# Changes to a minibinder for nucleoid-associated protein CMP61_06125

The target is nucleoid-associated protein CMP61_06125 from a Flavobacteriales bacterium.

Target sequence: MFGDMMGKLQEAQQKMEEVKDKLDAISVVGEAQGVKVVVNGNKVVTAIDIPQMIIDDRDKEQIEDLLLLALNRGLESADKVAQSEGASAMKGMLPNIPGL

Starting binder: SNPNLVLVQVERGTATNKKGESVEFINYVFLDKLIGLYRINIIVDGKVKKYVAEDPSNDILQHVVKDGMAKDEGEIAEVARELLEEHPPV

The two are predicted to dock like this:
């Protein structure tokens, strides 16, 4: 049983690396009133899009508020994506156990 | 092969690539029922870009029925199955 447990640990580590690579390739969008912030599944910010109409209003505080809101929404969604991808990867490694 | 994904929209359009050329894109919008978010697979210039968002773009919302790709919810799922086999998600 000890050697079987080491093999399962190595498989889990490999799956975690695969999940990290997969999450790098998923773009998660947070939005507030047209302002968009894109983060990847590992919570790296990759893009910001501020509509020109928002820029033309020349309201610095509004821009900052909308960016914060969009970013935090994107990060929250990225958390859900990362948890879902990680849980899926770990379930595929479990033996067929009734009730799990 | 993700049973929590439901195709809710397919959108087609054109985009400009890095060379300034007009190319077609196809957006597949799925609702991921497990996390309550939309997964959007955009196929442009032979590459798949994968997005997740709380709200699909408004230009996506009307296309499946109006473009004649599907006539109801069941047909949307069939179209999605065919397109997913050709362009699988991550």
């Amino acid at each position: 049983m000890f050697g079987d447990m080491m093999g399962k640990l190595q498989e889990a580590q490999q799956k975690m690396e695969e999940v990290k690579d997969k999450l790098d390739a998923i773009s998660v969008v947070g939005e507030a009133q047209g302002v968009k912030v894109v983060v990847n599944g590992n919570k790296v910010v990759t893009a910001i899009d501020i509509p020109q109409m928002i820029i033309d209003d020349r309201d610095k505080e509004q821009i900052e508020d909308l960016l914060l809101l969009a970013l935090n929404r994107g990060l929250e969604s990225a958390d859900k994506v990362a948890q879902s991808e990680g849980a899926s990867a770990m379930k595929g490694m479990l033996p067929n156990i009734p009730g799990l | 092969s993700n049973p929590n994904l439901v195709l809710v929209q397919v959108e087609r359009g054109t985009a400009t690539n890095k060379k300034g050329e007009s190319v077609e894109f196809i957006n597949y919008v799925f609702l991921d029922k497990l996390i309550g978010l939309y997964r959007i697979n955009i196929i442009v210039d032979g590459k798949v870009k994968k997005y997740v968002a709380e709200d699909p773009s408004n230009d996506i919302l009307q296309h499946v029925v109006k473009d004649g790709m599907a006539k109801d919810e069941g047909e949307i799922a069939e179209v999605a199955r065919e397109l997913l086999e050709e362009h699988p998600p991550v």

All structures here are computed, so every effect on binding is a prediction rather than a measurement.

## Round 1: leucine 34 to glutamate, lysine 50 to tyrosine

With Glu34 and Tyr50, the binder has higher predicted affinity than the starting design. In a binder loop, Leu34 only grazes target Ser84, whereas the glutamate carboxylate can accept a hydrogen bond from it. On strand 4, Tyr50 keeps the backbone hydrogen bond to target Ser27 and adds packing against target Ile26, a natural partner for an aromatic ring. Either gain could be responsible. This design becomes the reference, the running best on which further changes are made.

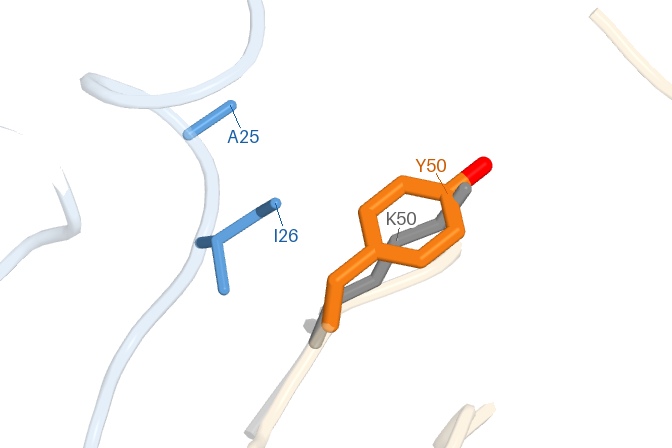
Binder lysine 50 (gray) to tyrosine (orange), beside target Ala25 and Ile26 (blue). Only one of the repeated predictions is pictured each time, with dashes for its possible hydrogen bonds; the text goes by what most predictions agree on, which may be fewer bonds.

## Round 2: aspartate 55 to serine, aspartate 67 to asparagine

Introducing Ser55 and Asn67 is expected to help. Binder loop residue Asp55 lies near target Glu31, so the neutral serine probably relieves repulsion, although it makes no lasting contact itself. On helix 1, Asn67 brushes target Val38 and Ala47, where Asp67 has no stable partner. Binder Ile60 now rests against target Glu31 and binder His63 against target Val29, though binder Asp59 also comes near the negative charge of Glu31. Both changes join the reference.

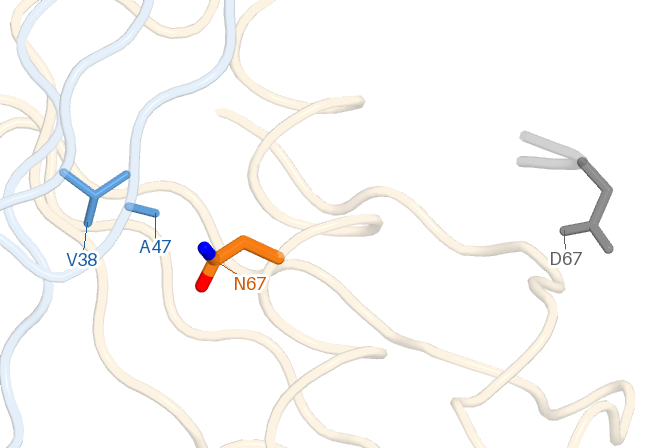
Binder aspartate 67 to asparagine, with target Val38 and Ala47.

## Round 3: tyrosine 51 to arginine, isoleucine 60 to valine

The design with Arg51 and Val60 ranks far lower. In the reference, strand 4 residue Tyr51 lies against target Ser27, and helix 1 residue Ile60 against target Glu31 and Lys36. Trading a ring for a flexible charged chain while trimming the isoleucine may loosen both patches, but the variant has no reliable bound model to confirm this. Neither change is kept.

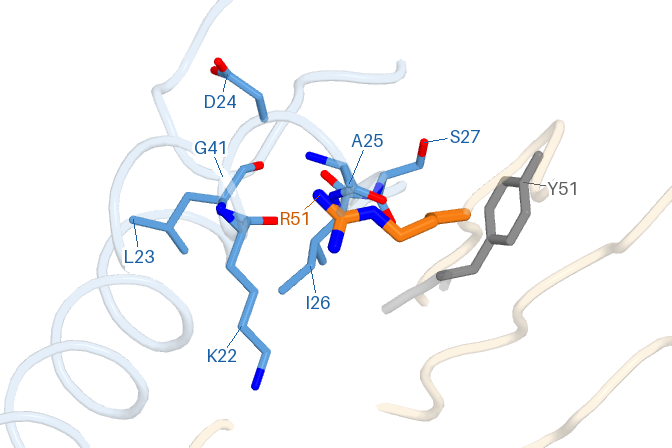
Binder tyrosine 51 to arginine, near target Lys22 through Ser27.

## Round 4: glutamate 34 to asparagine, aspartate 59 to glutamate

Predicted affinity is much lower with Asn34 and Glu59, and the reference stands. Binder Glu34 hydrogen-bonds to target Ser84, while Asp59 on helix 1 forms a salt bridge with target Lys36, close to target Glu31. Asparagine may fall short of the serine, and a longer acid at 59 may sit less well between the opposing charges. The variant's placement is too uncertain to tell.

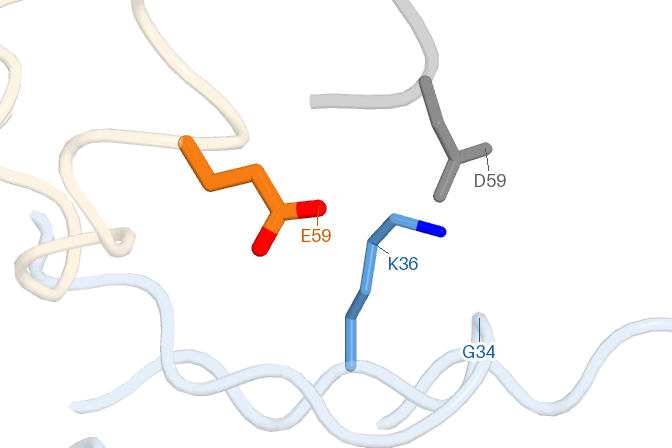
Binder aspartate 59 to glutamate, with target Gly34 and Lys36.

## Round 5: isoleucine 35 to glutamate, tyrosine 50 to asparagine

Together, Glu35 and Asn50 are expected to hurt badly, and both are dropped. Binder loop residue Ile35 nestles against target Lys80 and Val81, and Tyr50 covers target Ile26. The variant yields no dependable complex. Both replacements offer less nonpolar surface, a loss that any attraction between glutamate and the target lysine apparently cannot offset.

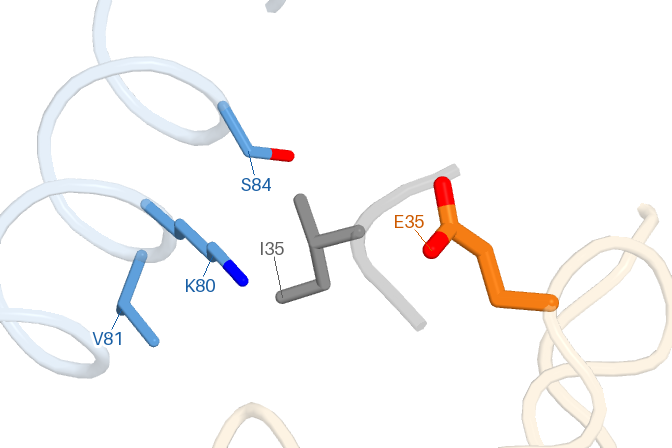
Binder isoleucine 35 to glutamate, with target Lys80, Val81 and Ser84.

## Round 6: glutamate 11 to tyrosine, histidine 63 to leucine

With Tyr11 and Leu63, the binder ranks far below the reference. Position 11, on strand 1, has no lasting contact before or after. On helix 1, His63 sits against target Val29, Lys36 and Asp49 and hydrogen-bonds to the last; leucine keeps none of this. Binder Asp59 also loses its salt bridge, and Ile60 leaves target Glu31. A loosened helix is the likely cost, despite new packing of binder Val90 against target Lys22 and Ile26. The pair is discarded.

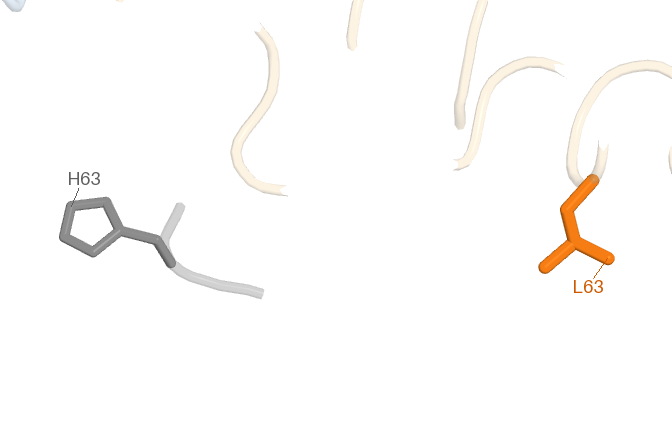
Binder histidine 63 to leucine, with no target residue near enough to draw.

## Round 7: glutamate 34 to aspartate, isoleucine 60 to phenylalanine

Asp34 and Phe60 give much lower predicted affinity and are not retained. Aspartate keeps the charge but is one carbon shorter, and the hydrogen bond to target Ser84 disappears. Where Ile60 fits against target Glu31 and Lys36, Phe60 only skims Lys36. The binder shifts, its Asp59 loses the salt bridge, and its His63 comes off target Val29 and Lys36. The ring may be too bulky for the helix to settle.

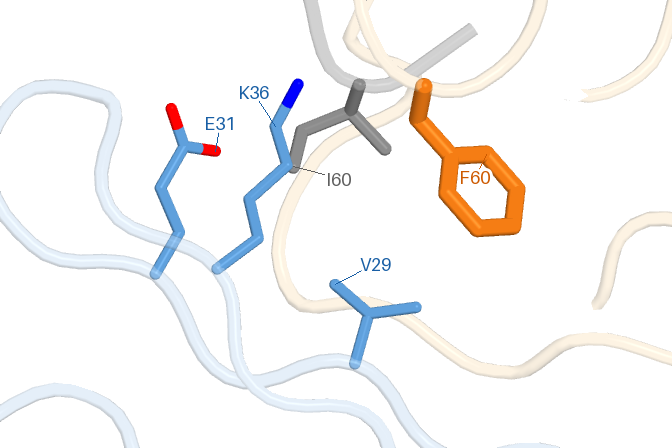
Binder isoleucine 60 to phenylalanine, with target Val29, Glu31 and Lys36.

## Round 8: glutamate 34 to threonine, arginine 39 to tyrosine

The combination of Thr34 and Tyr39 ranks far lower, leaving the reference unchanged. Arg39, on binder strand 3, forms a salt bridge with target Glu85 that neutral tyrosine cannot reproduce. Threonine can hydrogen-bond, but may lack the reach of Glu34 toward target Ser84. Without a trustworthy model of the variant complex, both explanations remain inferences.

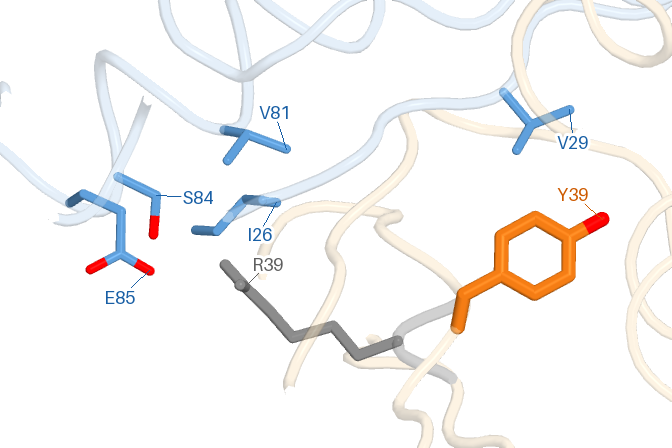
Binder arginine 39 to tyrosine, near target Val81, Ser84 and Glu85.

## Round 9: isoleucine 42 to leucine, histidine 63 to phenylalanine

Predicted affinity is higher with Leu42 and Phe63. Position 42, on binder strand 3, makes no persistent target contact in either form. Phe63 gives up the histidine's hydrogen bond to target Asp49, but still lies against target Val29, Lys36 and Asp49 and now reaches Val38. A larger, nonpolar ring plausibly suits these valines, and the lost contacts of Leu63 in round 6 suggest that shape matters along with hydrophobicity. Leu42 could still contribute indirectly. Both changes enter the reference.

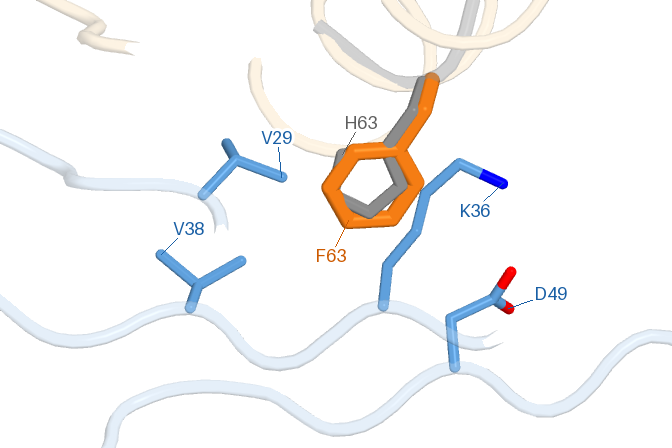
Binder histidine 63 to phenylalanine, with target Val29, Lys36, Val38 and Asp49.

## Round 10: arginine 39 to glutamate, valine 52 to isoleucine

Glu39 with Ile52 is expected to hurt greatly, so neither stays. Binder Val52 joins strand 4 to target Ser27 and Val29 through backbone hydrogen bonds, with its side chain against target Val28 and Val81. Isoleucine might crowd that junction, while Glu39 puts a like charge where Arg39 attracts target Glu85. The variant cannot be placed with confidence.

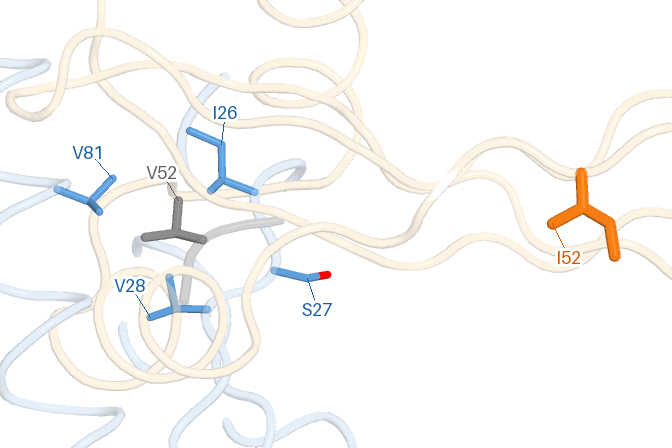
Binder valine 52 to isoleucine, with target Ile26, Ser27, Val28 and Val81.

## Round 11: arginine 39 to aspartate, valine 52 to glutamine

A binder carrying Asp39 and Gln52 also ranks far lower and is set aside. Again an acid replaces the partner of target Glu85, and now a longer, polar chain replaces the valine beside target Val28 and Val81. Repulsion and a poorly accommodated amide are both plausible, but no clear binding arrangement emerges to distinguish them.

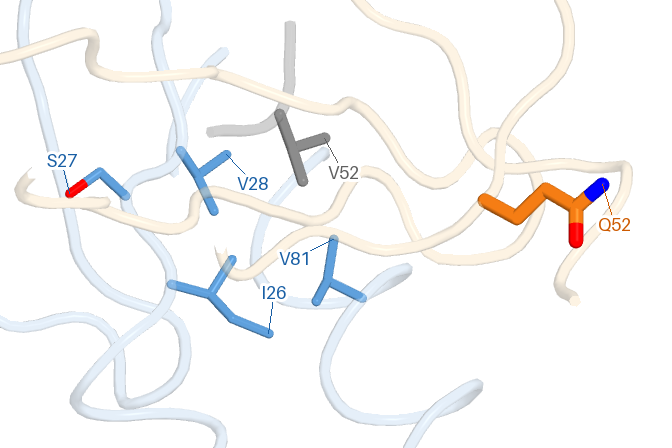
Binder valine 52 to glutamine, with target Ile26, Ser27, Val28 and Val81.

## Round 12: glutamate 34 to leucine, tyrosine 50 to lysine

Restoring the original Leu34 and Lys50 makes predicted affinity much lower. Leu34 merely brushes target Ser84, with no hydrogen bond. Lys50 only grazes target Ser27, losing the backbone bond and the packing against target Ile26. Farther away, binder Phe63 leaves target Val29, and binder Lys66 loses its salt bridge to target Asp49. New contacts from binder Tyr51 and Ile60 to target Val29, and from binder Met69 to target Val38, evidently do not compensate. The reference keeps the round 1 pair.

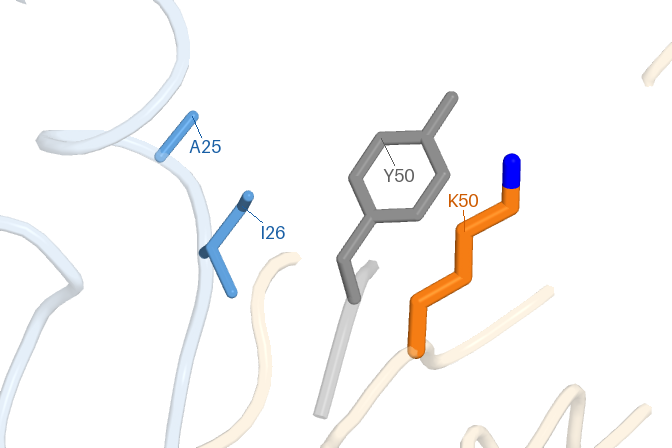
Binder tyrosine 50 to lysine, with target Ala25 and Ile26.

## Round 13: valine 52 to lysine, lysine 71 to glycine

Lys52 and Gly71 together are expected to hurt severely and are left out. In the reference, binder Val52 meets the nonpolar target Val28 and Val81, and binder loop residue Lys71 hydrogen-bonds to target Ser27. The variant's binding mode is unresolved. A charge among the valines is probably costly, and glycine removes a side chain and may slacken the loop.

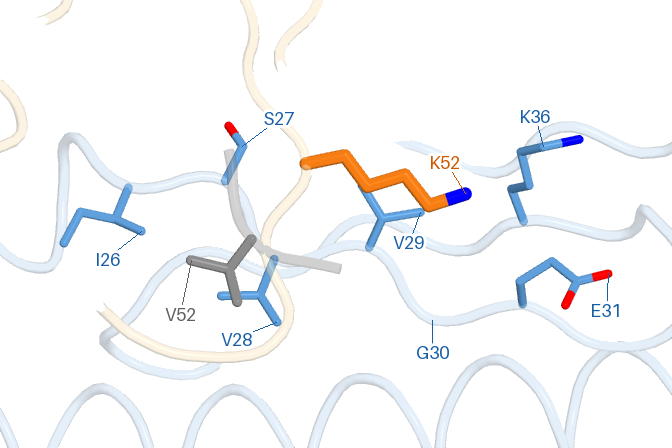
Binder valine 52 to lysine, near target Ile26 through Glu31 and Lys36.

## Round 14: leucine 37 to phenylalanine, glutamate 54 to lysine

With Phe37 and Lys54, the design ranks much lower, and the reference holds. Leu37, on binder strand 3, leans on Ser77 and Lys80 of the target helix, while binder loop residue Glu54 lightly contacts target Arg73 and Ser77. Phenylalanine may overfill the space, and lysine may be repelled by Arg73, though the variant model is too uncertain to show either.

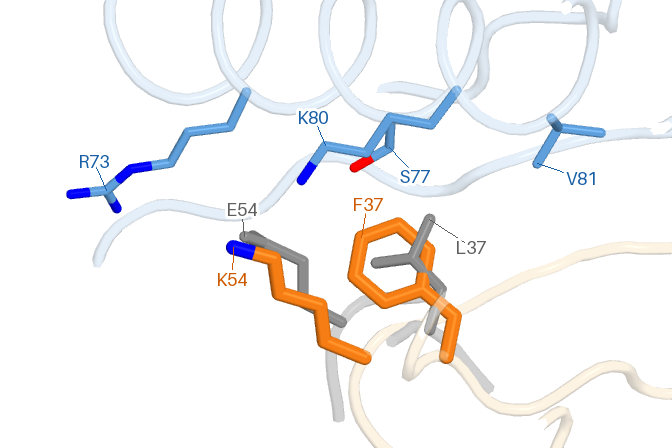
Binder leucine 37 to phenylalanine and glutamate 54 to lysine, with target Arg73, Ser77, Lys80 and Val81.

## Round 15: tyrosine 51 to aspartate, glutamate 54 to tyrosine

Predicted affinity is far lower for Asp51 with Tyr54, and neither is adopted. Aspartate removes the binder ring that rests on target Ser27, while tyrosine replaces an acid at the fringe of target Arg73 and Ser77. No credible complex is obtained. As in round 3, losing Tyr51 may matter, but the second change prevents a firm attribution.

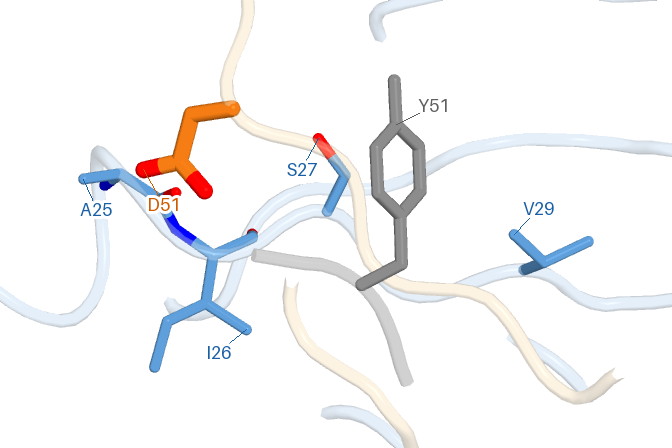
Binder tyrosine 51 to aspartate, with target Ala25, Ile26, Ser27 and Val29.

## Round 16: tyrosine 50 to arginine, isoleucine 60 to valine

The variant with Arg50 and Val60 ranks far lower and is not carried forward. It gives up the ring against target Ile26 and shortens the side chain against target Glu31 and Lys36. Its position on the target is uncertain, so weaker packing is only an inference. Binder Val60 also appears in round 3, which makes it suspect without isolating it.

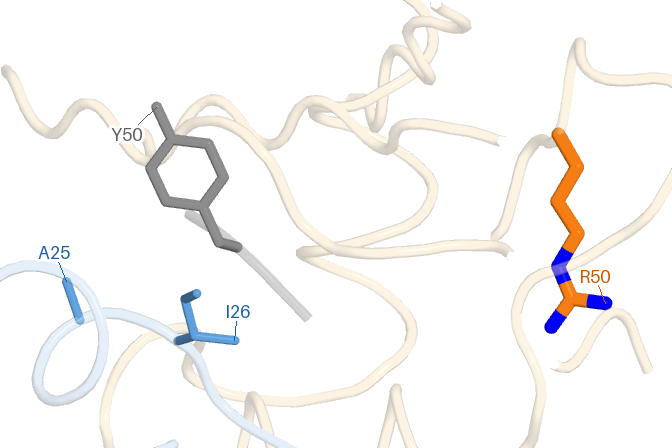
Binder tyrosine 50 to arginine, with target Ala25 and Ile26.

## Round 17: isoleucine 35 to leucine, aspartate 59 to tyrosine

Pairing Leu35 with Tyr59 is expected to hurt substantially. Leu35 keeps the isoleucine's contacts with target Lys80 and Val81 and extends to target Ser84, but binder Glu34 loses its hydrogen bond to that serine. Tyr59 only skims target Glu31 and Lys36, ending both the repulsion from the former and the salt bridge to the latter. The lost polar interactions seem to outweigh the gains, and the reference is unchanged.

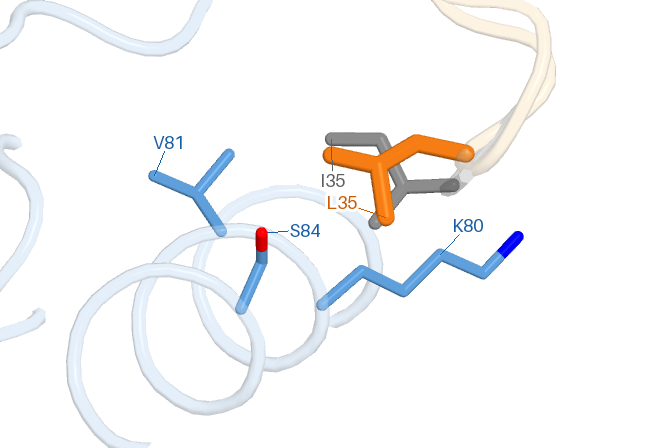
Binder isoleucine 35 to leucine, with target Lys80, Val81 and Ser84.

## Round 18: lysine 66 to tyrosine, asparagine 67 to tryptophan

Tyr66 and Trp67 bring much lower predicted affinity and are rejected. On binder helix 1, Lys66 forms a salt bridge with target Asp49, and Asn67 just reaches target Val38 and Ala47. Tyrosine removes the charge, and tryptophan may be too large for this edge of the interface, although there is no reliable bound structure in which to check the fit.

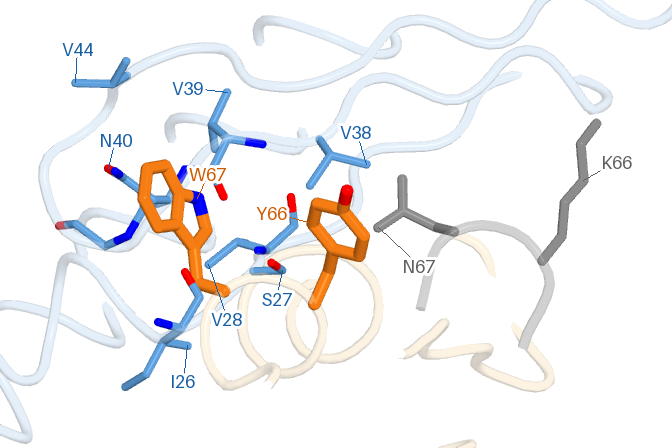
Binder lysine 66 to tyrosine and asparagine 67 to tryptophan, near target Ile26 through Val28 and Val38 through Gly41.

## The final design and what the target favors

The best design is the one from round 9, which ranks far higher than the start. It carries Glu34, Leu42, Tyr50, Ser55, Phe63 and Asn67, and its interface is modeled with confidence.

Final binder: SNPNLVLVQVERGTATNKKGESVEFINYVFLDKEIGLYRINLIVDGKVKYYVAESPSNDILQFVVKNGMAKDEGEIAEVARELLEEHPPV

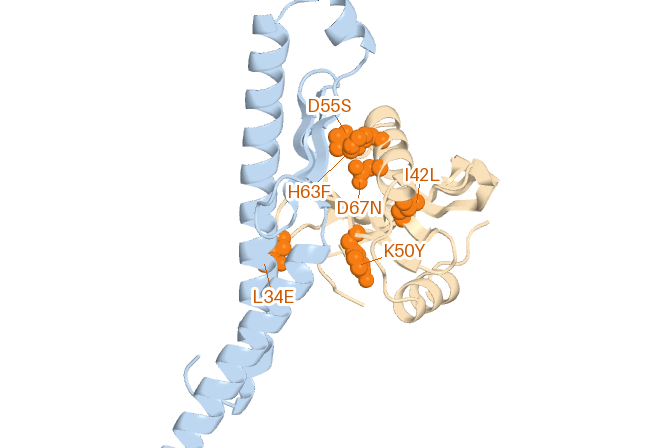
The final complex, with the target in pale blue, the binder in pale orange and side chains that differ from the start as orange spheres.

Because the changes come in pairs, preferences at single positions are inferred. The predictions favor a binder strand that pairs with target Ser27 and Val29 through the backbone of positions 50 and 52. Its preferred side chains are tyrosines at 50 and 51, against target Ile26 and Ser27, and a compact valine at 52, against target Val28 and Val81.

Along the target helix, they favor aliphatic binder residues, Ile35 and Leu37, over target Ser77, Lys80 and Val81. Beside these belong a glutamate at 34, long enough to reach target Ser84, and a positive arginine at 39 for target Glu85.

On binder helix 1, they favor isoleucine at 60 and a nonpolar aromatic ring at 63 that spans target Val29 and Val38. Binder Asp59 and Lys66 add salt bridges to target Lys36 and Asp49, and binder loop residue Lys71 hydrogen-bonds to target Ser27. A neutral residue is preferred at binder position 55, near target Glu31.

The predictions argue against binders with an acid at 39, a shorter or nonpolar residue at 34, or a larger one at 52. They also disfavor replacing the packing residues at 35, 50 and 51 with charged or small polar ones, and adding rings at 37, 59, 60, 66 or 67. Even conservative swaps, such as valine at 60, appear in designs with far lower predicted affinity, so side-chain shape deserves as much care as charge.